Client: What is the target?

Consultant: A DUF1499 domain-containing protein from Candidatus Scalindua sp., possibly just one domain of it.

Client: Here is its sequence: MAINRRLVRSCCGRKNFFFETEKPIRKFQLPILERAGYTAPKNFYVAGIFYVRGHDVIATSSYGTTRISVHCHGADCENKLNEFEKVLEEAINTDKHPDSK

And here is the starting nanobody: QVQLQESGGGLVQAGGSLRLSCAASGSLSDLDPLTWYRQAPGKQREWVATMFPFGTLKYASSVEGRFTLSRDNAKNTVYLQMNSLKPEDTAVYYCNLYSDYGEYWGQGTQVTVSS

Structure prediction before any mutation:
Amino acid sequence: MAINRRLVRSCCGRKNFFFETEKPIRKFQLPILERAGYTAPKNFYVAGIFYVRGHDVIATSSYGTTRISVHCHGADCENKLNEFEKVLEEAINTDKHPDSK
Amino acid sequence: QVQLQESGGGLVQAGGSLRLSCAASGSLSDLDPLTWYRQAPGKQREWVATMFPFGTLKYASSVEGRFTLSRDNAKNTVYLQMNSLKPEDTAVYYCNLYSDYGEYWGQGTQVTVSS
């Protein structure tokens, strides 16, 4: 399953992207992101707000949607965004139904 | 280290308006979410609205269409404009900042809406 990455803004050493997914990000998938080092406040989770940050990456959206705004603000952003994309792809492709706890 | 100070609360009749302010002691990063919560007596604290990076604003369904977030970067202040207030909006309102260095809370401002 591919994630489409589109550059939205590039200014002052900041790059913002939309990562567009073929499946929505869902709440039960958050632990996959957390195990990879992307932290989410509990209050945002309860409110249905997808927000994570880690490894100089910040991503925000709403659970149940397919467009995620992503920002990287450190050095080596190409690799950091690639690693986030891999973890995001793993998360959106993980289904609780057959193997979930 | 950021300190947050809420202001603008008070007593207002139903249907009225108030504007709350959350002023920060330093520069507010537009990468750090700033959130309003409220807590009524005897109830758990409830999420009201969040200003997210990239200009995204989110509101609880109970306030959407009535409350509006805005920011004045020169004053390091985020505002919550509250219109069409209802008695159920009565609560202490807190602002919260979530950053790489931790989570910061203001002391709260009381909003009381009389019928």

Where is the site?

Consultant: Numbering sequentially along each chain, it spans target strands bearing R14, Y51, R53 and H71, and a helix bearing N43 and F44. All structures and binding changes here are computed, with none confirmed by measurement. Each variant is compared with the baseline, the best design so far.

Client: Binder F52, in CDR2, rests against target F44, I49 and Y51. Would F to I at position 52 make a stronger or weaker candidate?

Consultant: Stronger, the predictions suggest, and it becomes the baseline. I52 keeps F44 and I49 but leaves Y51, while binder L31 gains target R14. A smaller hydrophobic side chain may let the loops settle better.

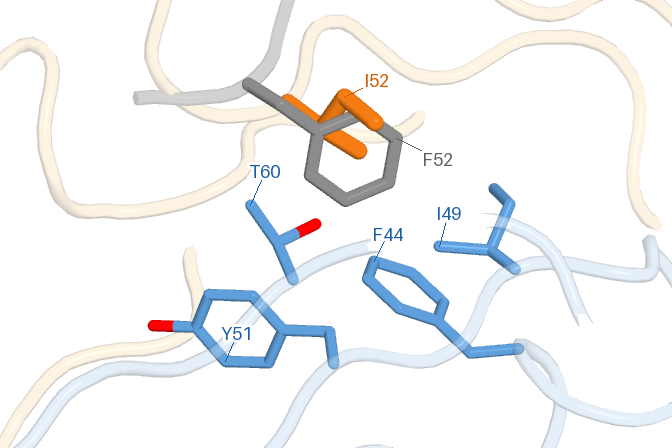
F to I at position 52 beside target F44, I49 and Y51, with the old side chain gray, the new orange and target residues blue. Here and below, any dashes link polar atoms that lie close in one sampled model; the text counts only contacts that most of the models share.

Client: In CDR1, binder D30 and D32 form salt bridges with target R14 and R53, respectively. Is predicted binding up, down or flat after D to R at both positions?

Consultant: Far down, so the baseline stays. No reliable pose emerges. Arginines facing arginines probably repel, though neither mutation can be blamed individually.

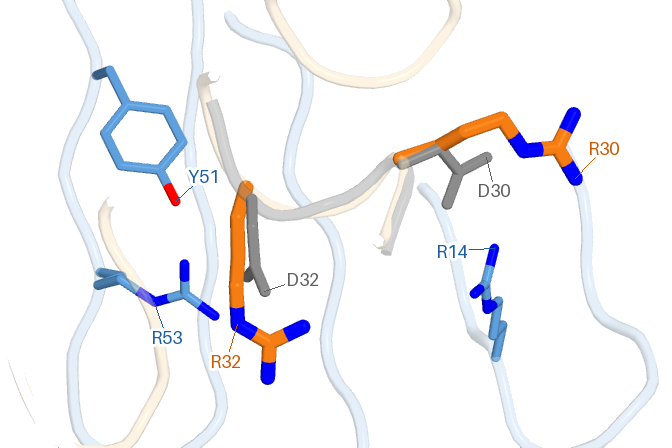
D to R at positions 30 and 32, laid onto the earlier pose, with target R14 and R53.

Client: Binder D100, in CDR3, also pairs with target R53. With D to R at position 100, is the binder predicted to become less sticky?

Consultant: No, about equally sticky, and we keep D100. R100 only grazes R53, and binder L31 loses target R14. This salt bridge seems dispensable in this pose.

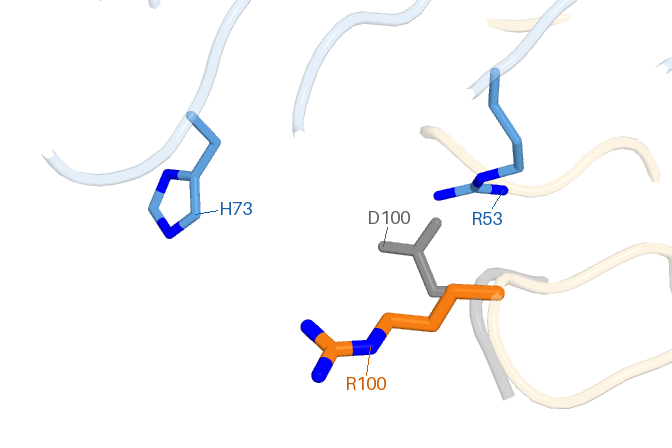
D to R at position 100, with target R53 and H73.

Client: Binder Y98 hydrogen-bonds to target T39 and the A40 backbone, and lies against A40, P41, Y51 and R53. Assume Y to H at position 98. Is binding predicted to drop?

Consultant: Yes, so it is set aside. H98 keeps only P41 and a backbone bond to R53, and binder Y37 loses its hydrogen bond to target N43. The smaller ring apparently fills the space poorly in this setting.

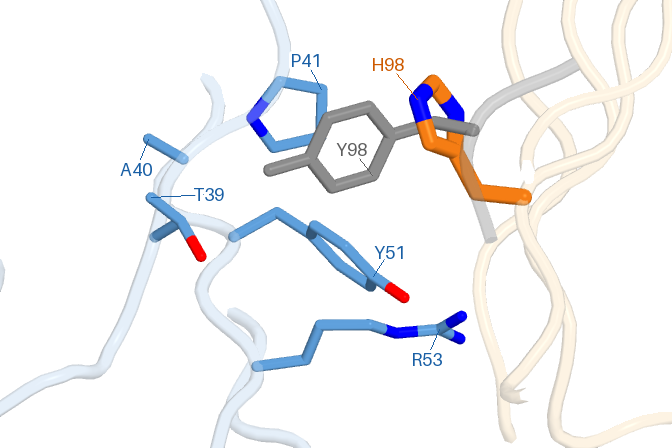
Y to H at position 98, with target T39, A40, P41, Y51 and R53.

Client: Binder L31 touches target R14, I58 and H71, and D100 pairs with R53. Stronger or weaker with L to W at position 31 and D to Q at position 100?

Consultant: Neither; it is predicted to be equivalent, and the baseline stands. W31 keeps I58 and H71 but loses R14, while Q100 hardly reaches R53. The extra bulk brings no evident gain.

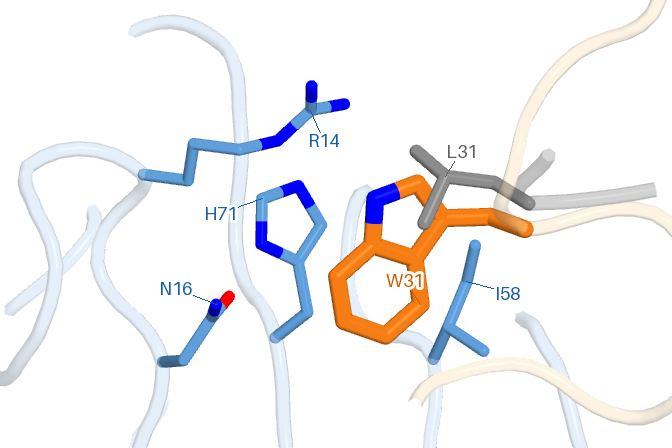
L to W at position 31, with target R14, I58 and H71.

Client: Binder P33 sits against target F44 and Y51, and Y98 spans T39 to P41, Y51 and R53. Up, down or flat after P to V at position 33 with Y to H at position 98?

Consultant: Up, by prediction, and both are carried forward. V33 keeps proline's partners. H98 now nestles against A40, P41, Y51 and R53 and hydrogen-bonds to Y51, although binder D32 loses its salt bridge. Since H98 alone fared worse, valine makes the difference here, perhaps by freeing the CDR1 backbone so histidine can fit.

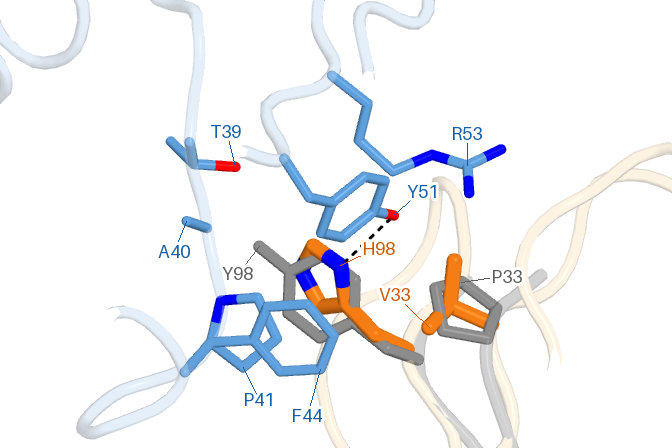
P to V at position 33 and Y to H at position 98, with target P41, F44, Y51 and R53.

Client: Binder T56 has no consistent contact, and E103 touches target P41. Do T to I at position 56 and E to Q at position 103 make it less sticky?

Consultant: Yes, far less in the predictions, so neither stays. The pose shifts: I56 meets target T60, Q103 brushes N43, and binder L31, T50 and H98 each lose some packing. The shift or the lost negative charge could be responsible.

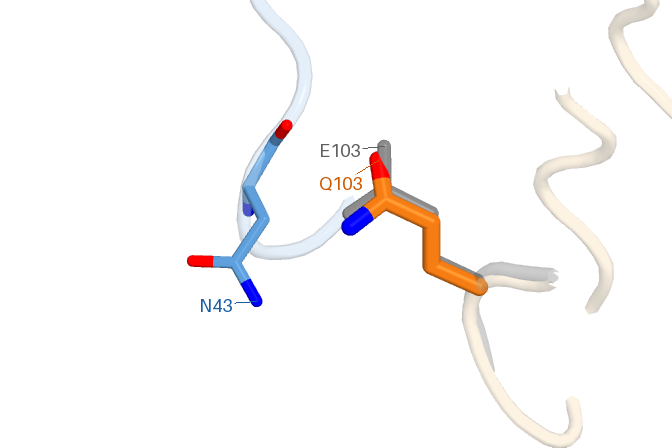
E to Q at position 103, the old binder laid onto the new pose, with target N43.

Client: Binder P53 only skims target I58, as S99 does R53. Assume P to D at position 53 and S to D at position 99. Is binding predicted to drop?

Consultant: No, it's predicted to rise, giving a new baseline. The pose shifts, with D53 hydrogen-bonding to target T60 and S69, and the D99 backbone to R53. Binder S29 now bonds to target R14, and D30 reaches S10 and C11. Acids plausibly suit this hydroxyl-bearing, arginine-rich surface, but the pair shares the credit.

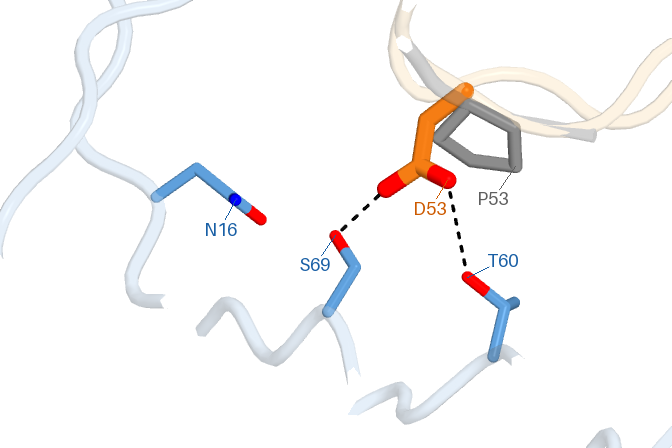
P to D at position 53, the old binder laid onto the new pose, with target N16, T60 and S69.

Client: Binder D100 now forms a salt bridge with target R14, hydrogen-bonds to H71, touches I58 and H73, and makes backbone bonds to R53 and H73. Stronger or weaker with D to N at position 100?

Consultant: Much weaker, as modelled, so D100 stays. N100 retains just the R53 backbone bond and H73 packing, and binder D30 leaves target S10 and C11. Asparagine has nearly the same shape, so charge probably matters now that this position faces R14.

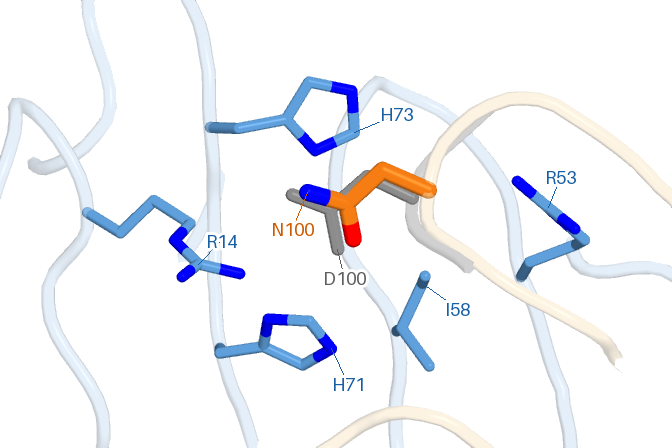
D to N at position 100, with target R14, R53, H71 and H73.

Client: Replacing that same aspartate, is predicted binding up, down or flat after D to G at position 100?

Consultant: Far down; the baseline holds. G100 makes only backbone bonds, to target H71 and H73, and binder S29 and D30 lose contacts. Flexibility apparently cannot replace the carboxylate.

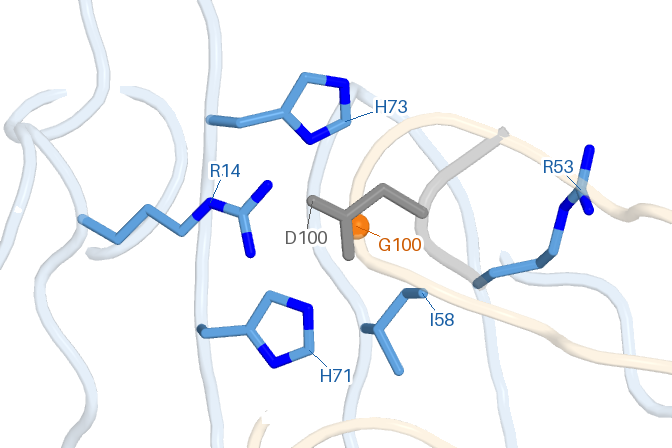
D to G at position 100, with target R14, H71 and H73.

Client: That aspartate also touches target I58. With D to M at position 100, is the binder less sticky?

Consultant: Yes, much less by prediction, and it is discarded. M100 keeps the R53 backbone bond and H73 packing but misses I58 and R14. A hydrophobic chain seems no substitute for the charge either.

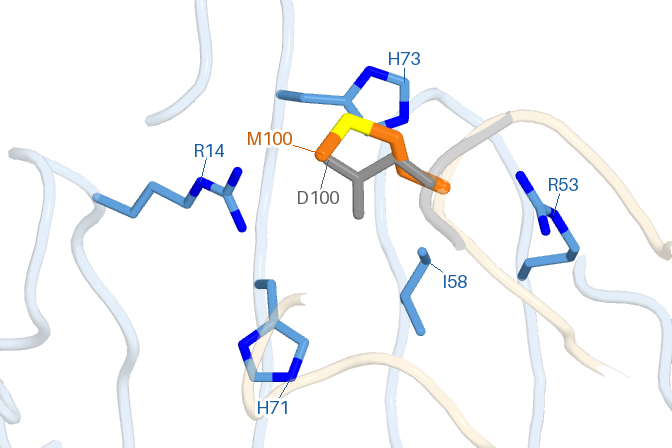
D to M at position 100, with target R14, R53, I58 and H73.

Client: Binder L31 now lies among target S10, R14, N16 and H71. Assume L to K at position 31. Is binding predicted to drop?

Consultant: Yes, sharply, so leucine stays. K31 keeps N16 and H71 and bonds to the S69 backbone, but leaves S10 and R14, as do binder D30 and S29. A positive charge beside R14 is probably unwelcome.

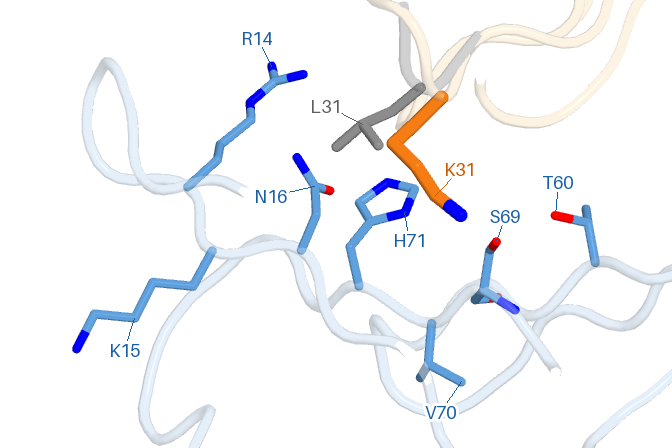
L to K at position 31, with target R14, N16, S69 and H71.

Client: Binder D99 bonds to target R53 through its backbone. Stronger or weaker with D to E at position 99?

Consultant: Neither; the two look equivalent in the predictions, and D99 stays. E99 keeps that bond and the charge, which may explain the tolerance. Binder Y101 gains a hydrogen bond to the target H73 backbone, while S29 and D53 lose theirs, so those may not be essential.

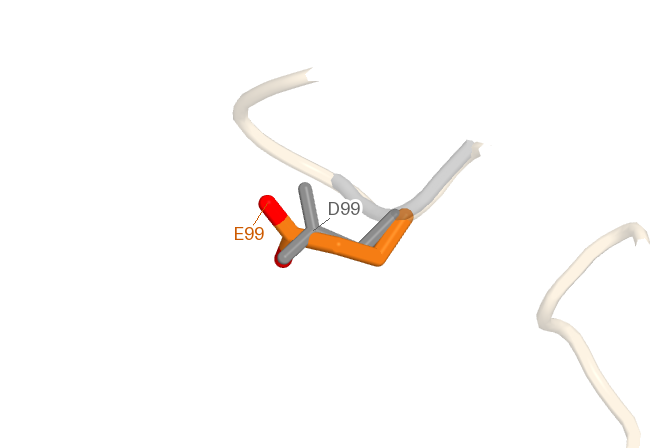
D to E at position 99, with no target residue close enough to be drawn.

Client: Binder V33 touches target F44 and Y51, and I52 touches S61. Up, down or flat after V to P at position 33 and I to F at position 52?

Consultant: Far down, as computed, so neither reversion is kept. P33 has the same partners, and F52 meets F44, I49, Y51 and T60, but the pose shifts. Binder D30 and D32 regain their original salt bridges, while D30 leaves S10 and C11. Together, the original residues seem to favor a poorer arrangement.

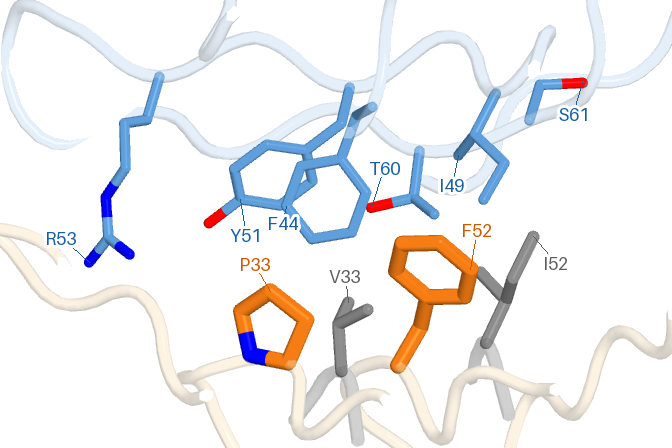
V to P at position 33 and I to F at position 52, with target F44, I49, Y51 and S61.

Client: Binder D32 only brushes target R14. With D to N at position 32, is the binder less sticky?

Consultant: Yes, it is predicted to be far less so, and D32 stays. N32 has no lasting contact, and binder D30 loses target S10 and C11. Direct contacts at position 32 hardly explain this; longer-range attraction or loop shape might.

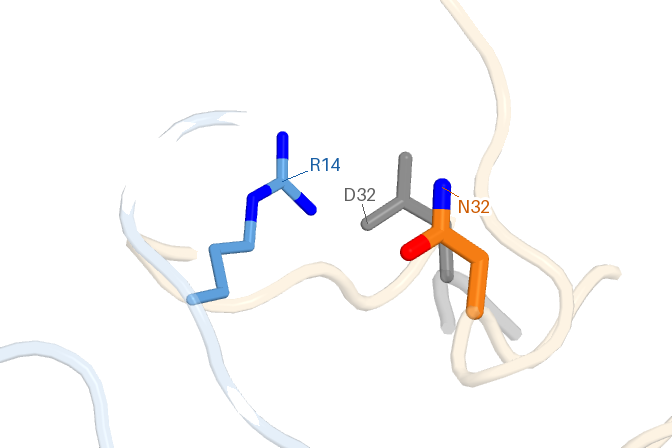
D to N at position 32, with target R14.

Client: Binder T50 touches target I49, and D53 hydrogen-bonds to T60 and S69. Assume T to V at position 50 and D to N at position 53. Is binding predicted to drop?

Consultant: Yes, steeply; both are rejected. V50 still touches I49, but N53 loses those bonds and merely grazes R14 and N16. Binder S29 and D30 lose contacts too. I suspect the missing charge, though valine may contribute.

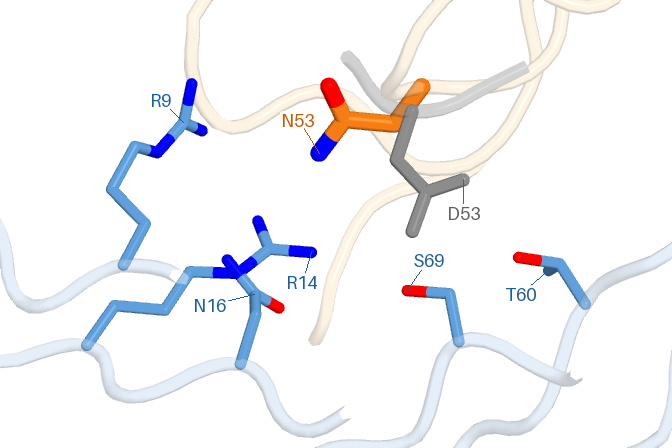
D to N at position 53, with target R14, N16, T60 and S69.

Client: Again D53 starts at target T60 and S69, while binder G102 scarcely reaches R53. Stronger or weaker with D to L at position 53 and G to Q at position 102?

Consultant: Much weaker, the predictions say, so the baseline remains. L53 only skims N16 and S69, Q102 remains peripheral, and binder D30 loses its contacts. Leucine likely suits this polar patch poorly, though its effect isn't isolated.

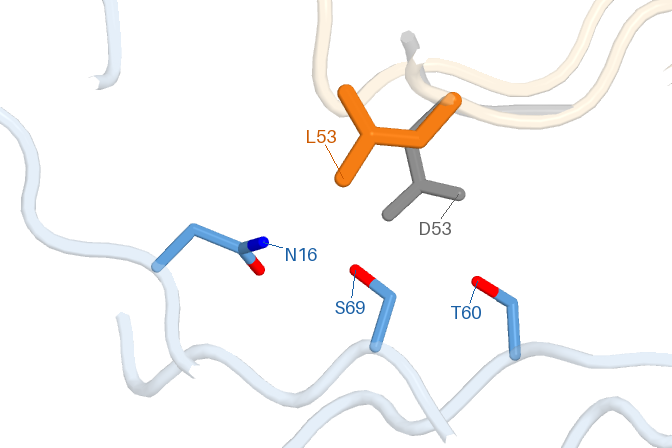
D to L at position 53, with target N16, T60 and S69.

Client: Binder D30 touches target S10 and C11 and bonds to the C11 backbone; G102 is barely engaged. Up, down or flat after D to H at position 30 and G to Q at position 102?

Consultant: Down, by prediction, and neither is kept. H30 finds no stable partner and Q102 hardly touches R53. Binder L31 loses target S10, and D53 its T60 bond. CDR1 may have lost an anchor, but glutamine could also cost something.

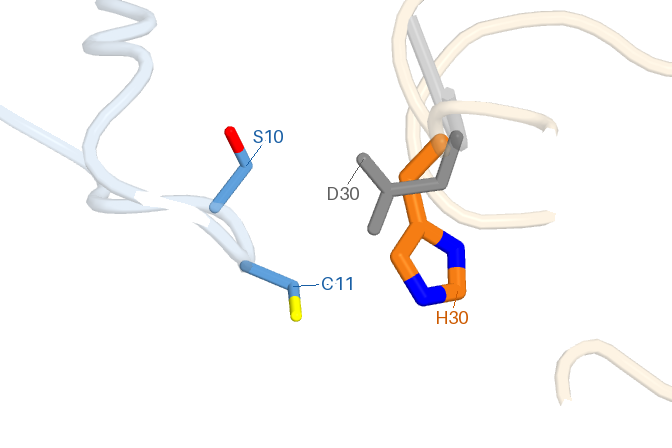
D to H at position 30, with target S10 and C11.

Client: Binder Y101 rests on target H73, and D53 bonds to T60 and S69. With D to L at position 53 and Y to L at position 101, is the binder less sticky?

Consultant: Yes, far less in the predictions, and both are dropped. No dependable pose emerges, so contacts cannot be assigned. Losing an acid and an aromatic contact together may be too much.

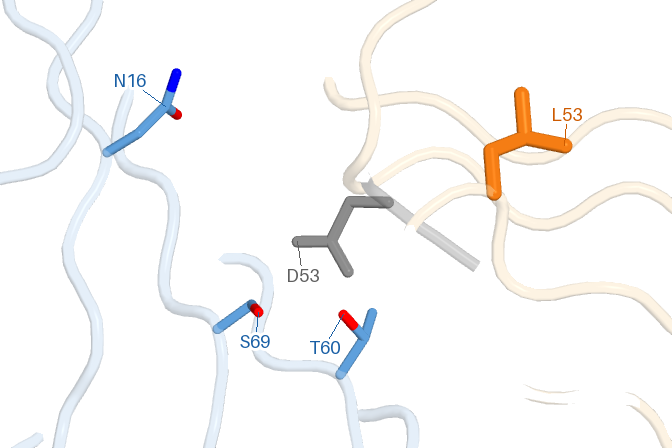
D to L at position 53, with target N16, T60 and S69.

Client: Which design comes out best?

Consultant: The baseline carrying P to V at position 33, F to I at 52, P to D at 53, Y to H at 98 and S to D at 99. It is predicted to bind far better than the start, with moderate confidence in its interface. Its sequence is: QVQLQESGGGLVQAGGSLRLSCAASGSLSDLDVLTWYRQAPGKQREWVATMIDFGTLKYASSVEGRFTLSRDNAKNTVYLQMNSLKPEDTAVYYCNLHDDYGEYWGQGTQVTVSS

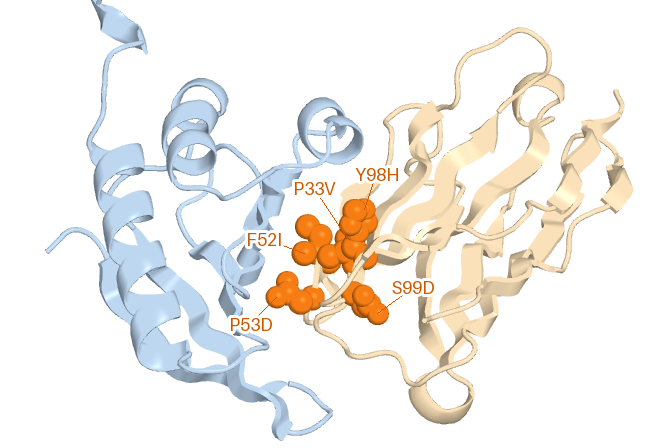
The final complex, target pale blue and binder pale orange, with side chains that differ from the start as orange spheres.

Client: What does this target want from a binder?

Consultant: The predictions favor acids around its arginines. In the final pose, the clearest cases are binder D100, paired with target R14, and D32, despite its slight contact. D53 at target T60 and S69 and D30 at S10 and C11 also look valuable, though neither was changed alone. Position 99 accepts either acid.

They also favor compact hydrophobic residues at binder 31, 33 and 52, with H98 accompanied by V33 against target F44 and Y51. Binder W47 near target I49, F54 near F18 and Y101 on H73 add aromatic packing, though their individual worth is untested.

They disfavor positive charge in CDR1 near target R14, neutralizing D32 or D100, and restoring P33 and F52 together. Recheck each position whenever the pose moves: D100 looks dispensable in the early pose and critical in the final one.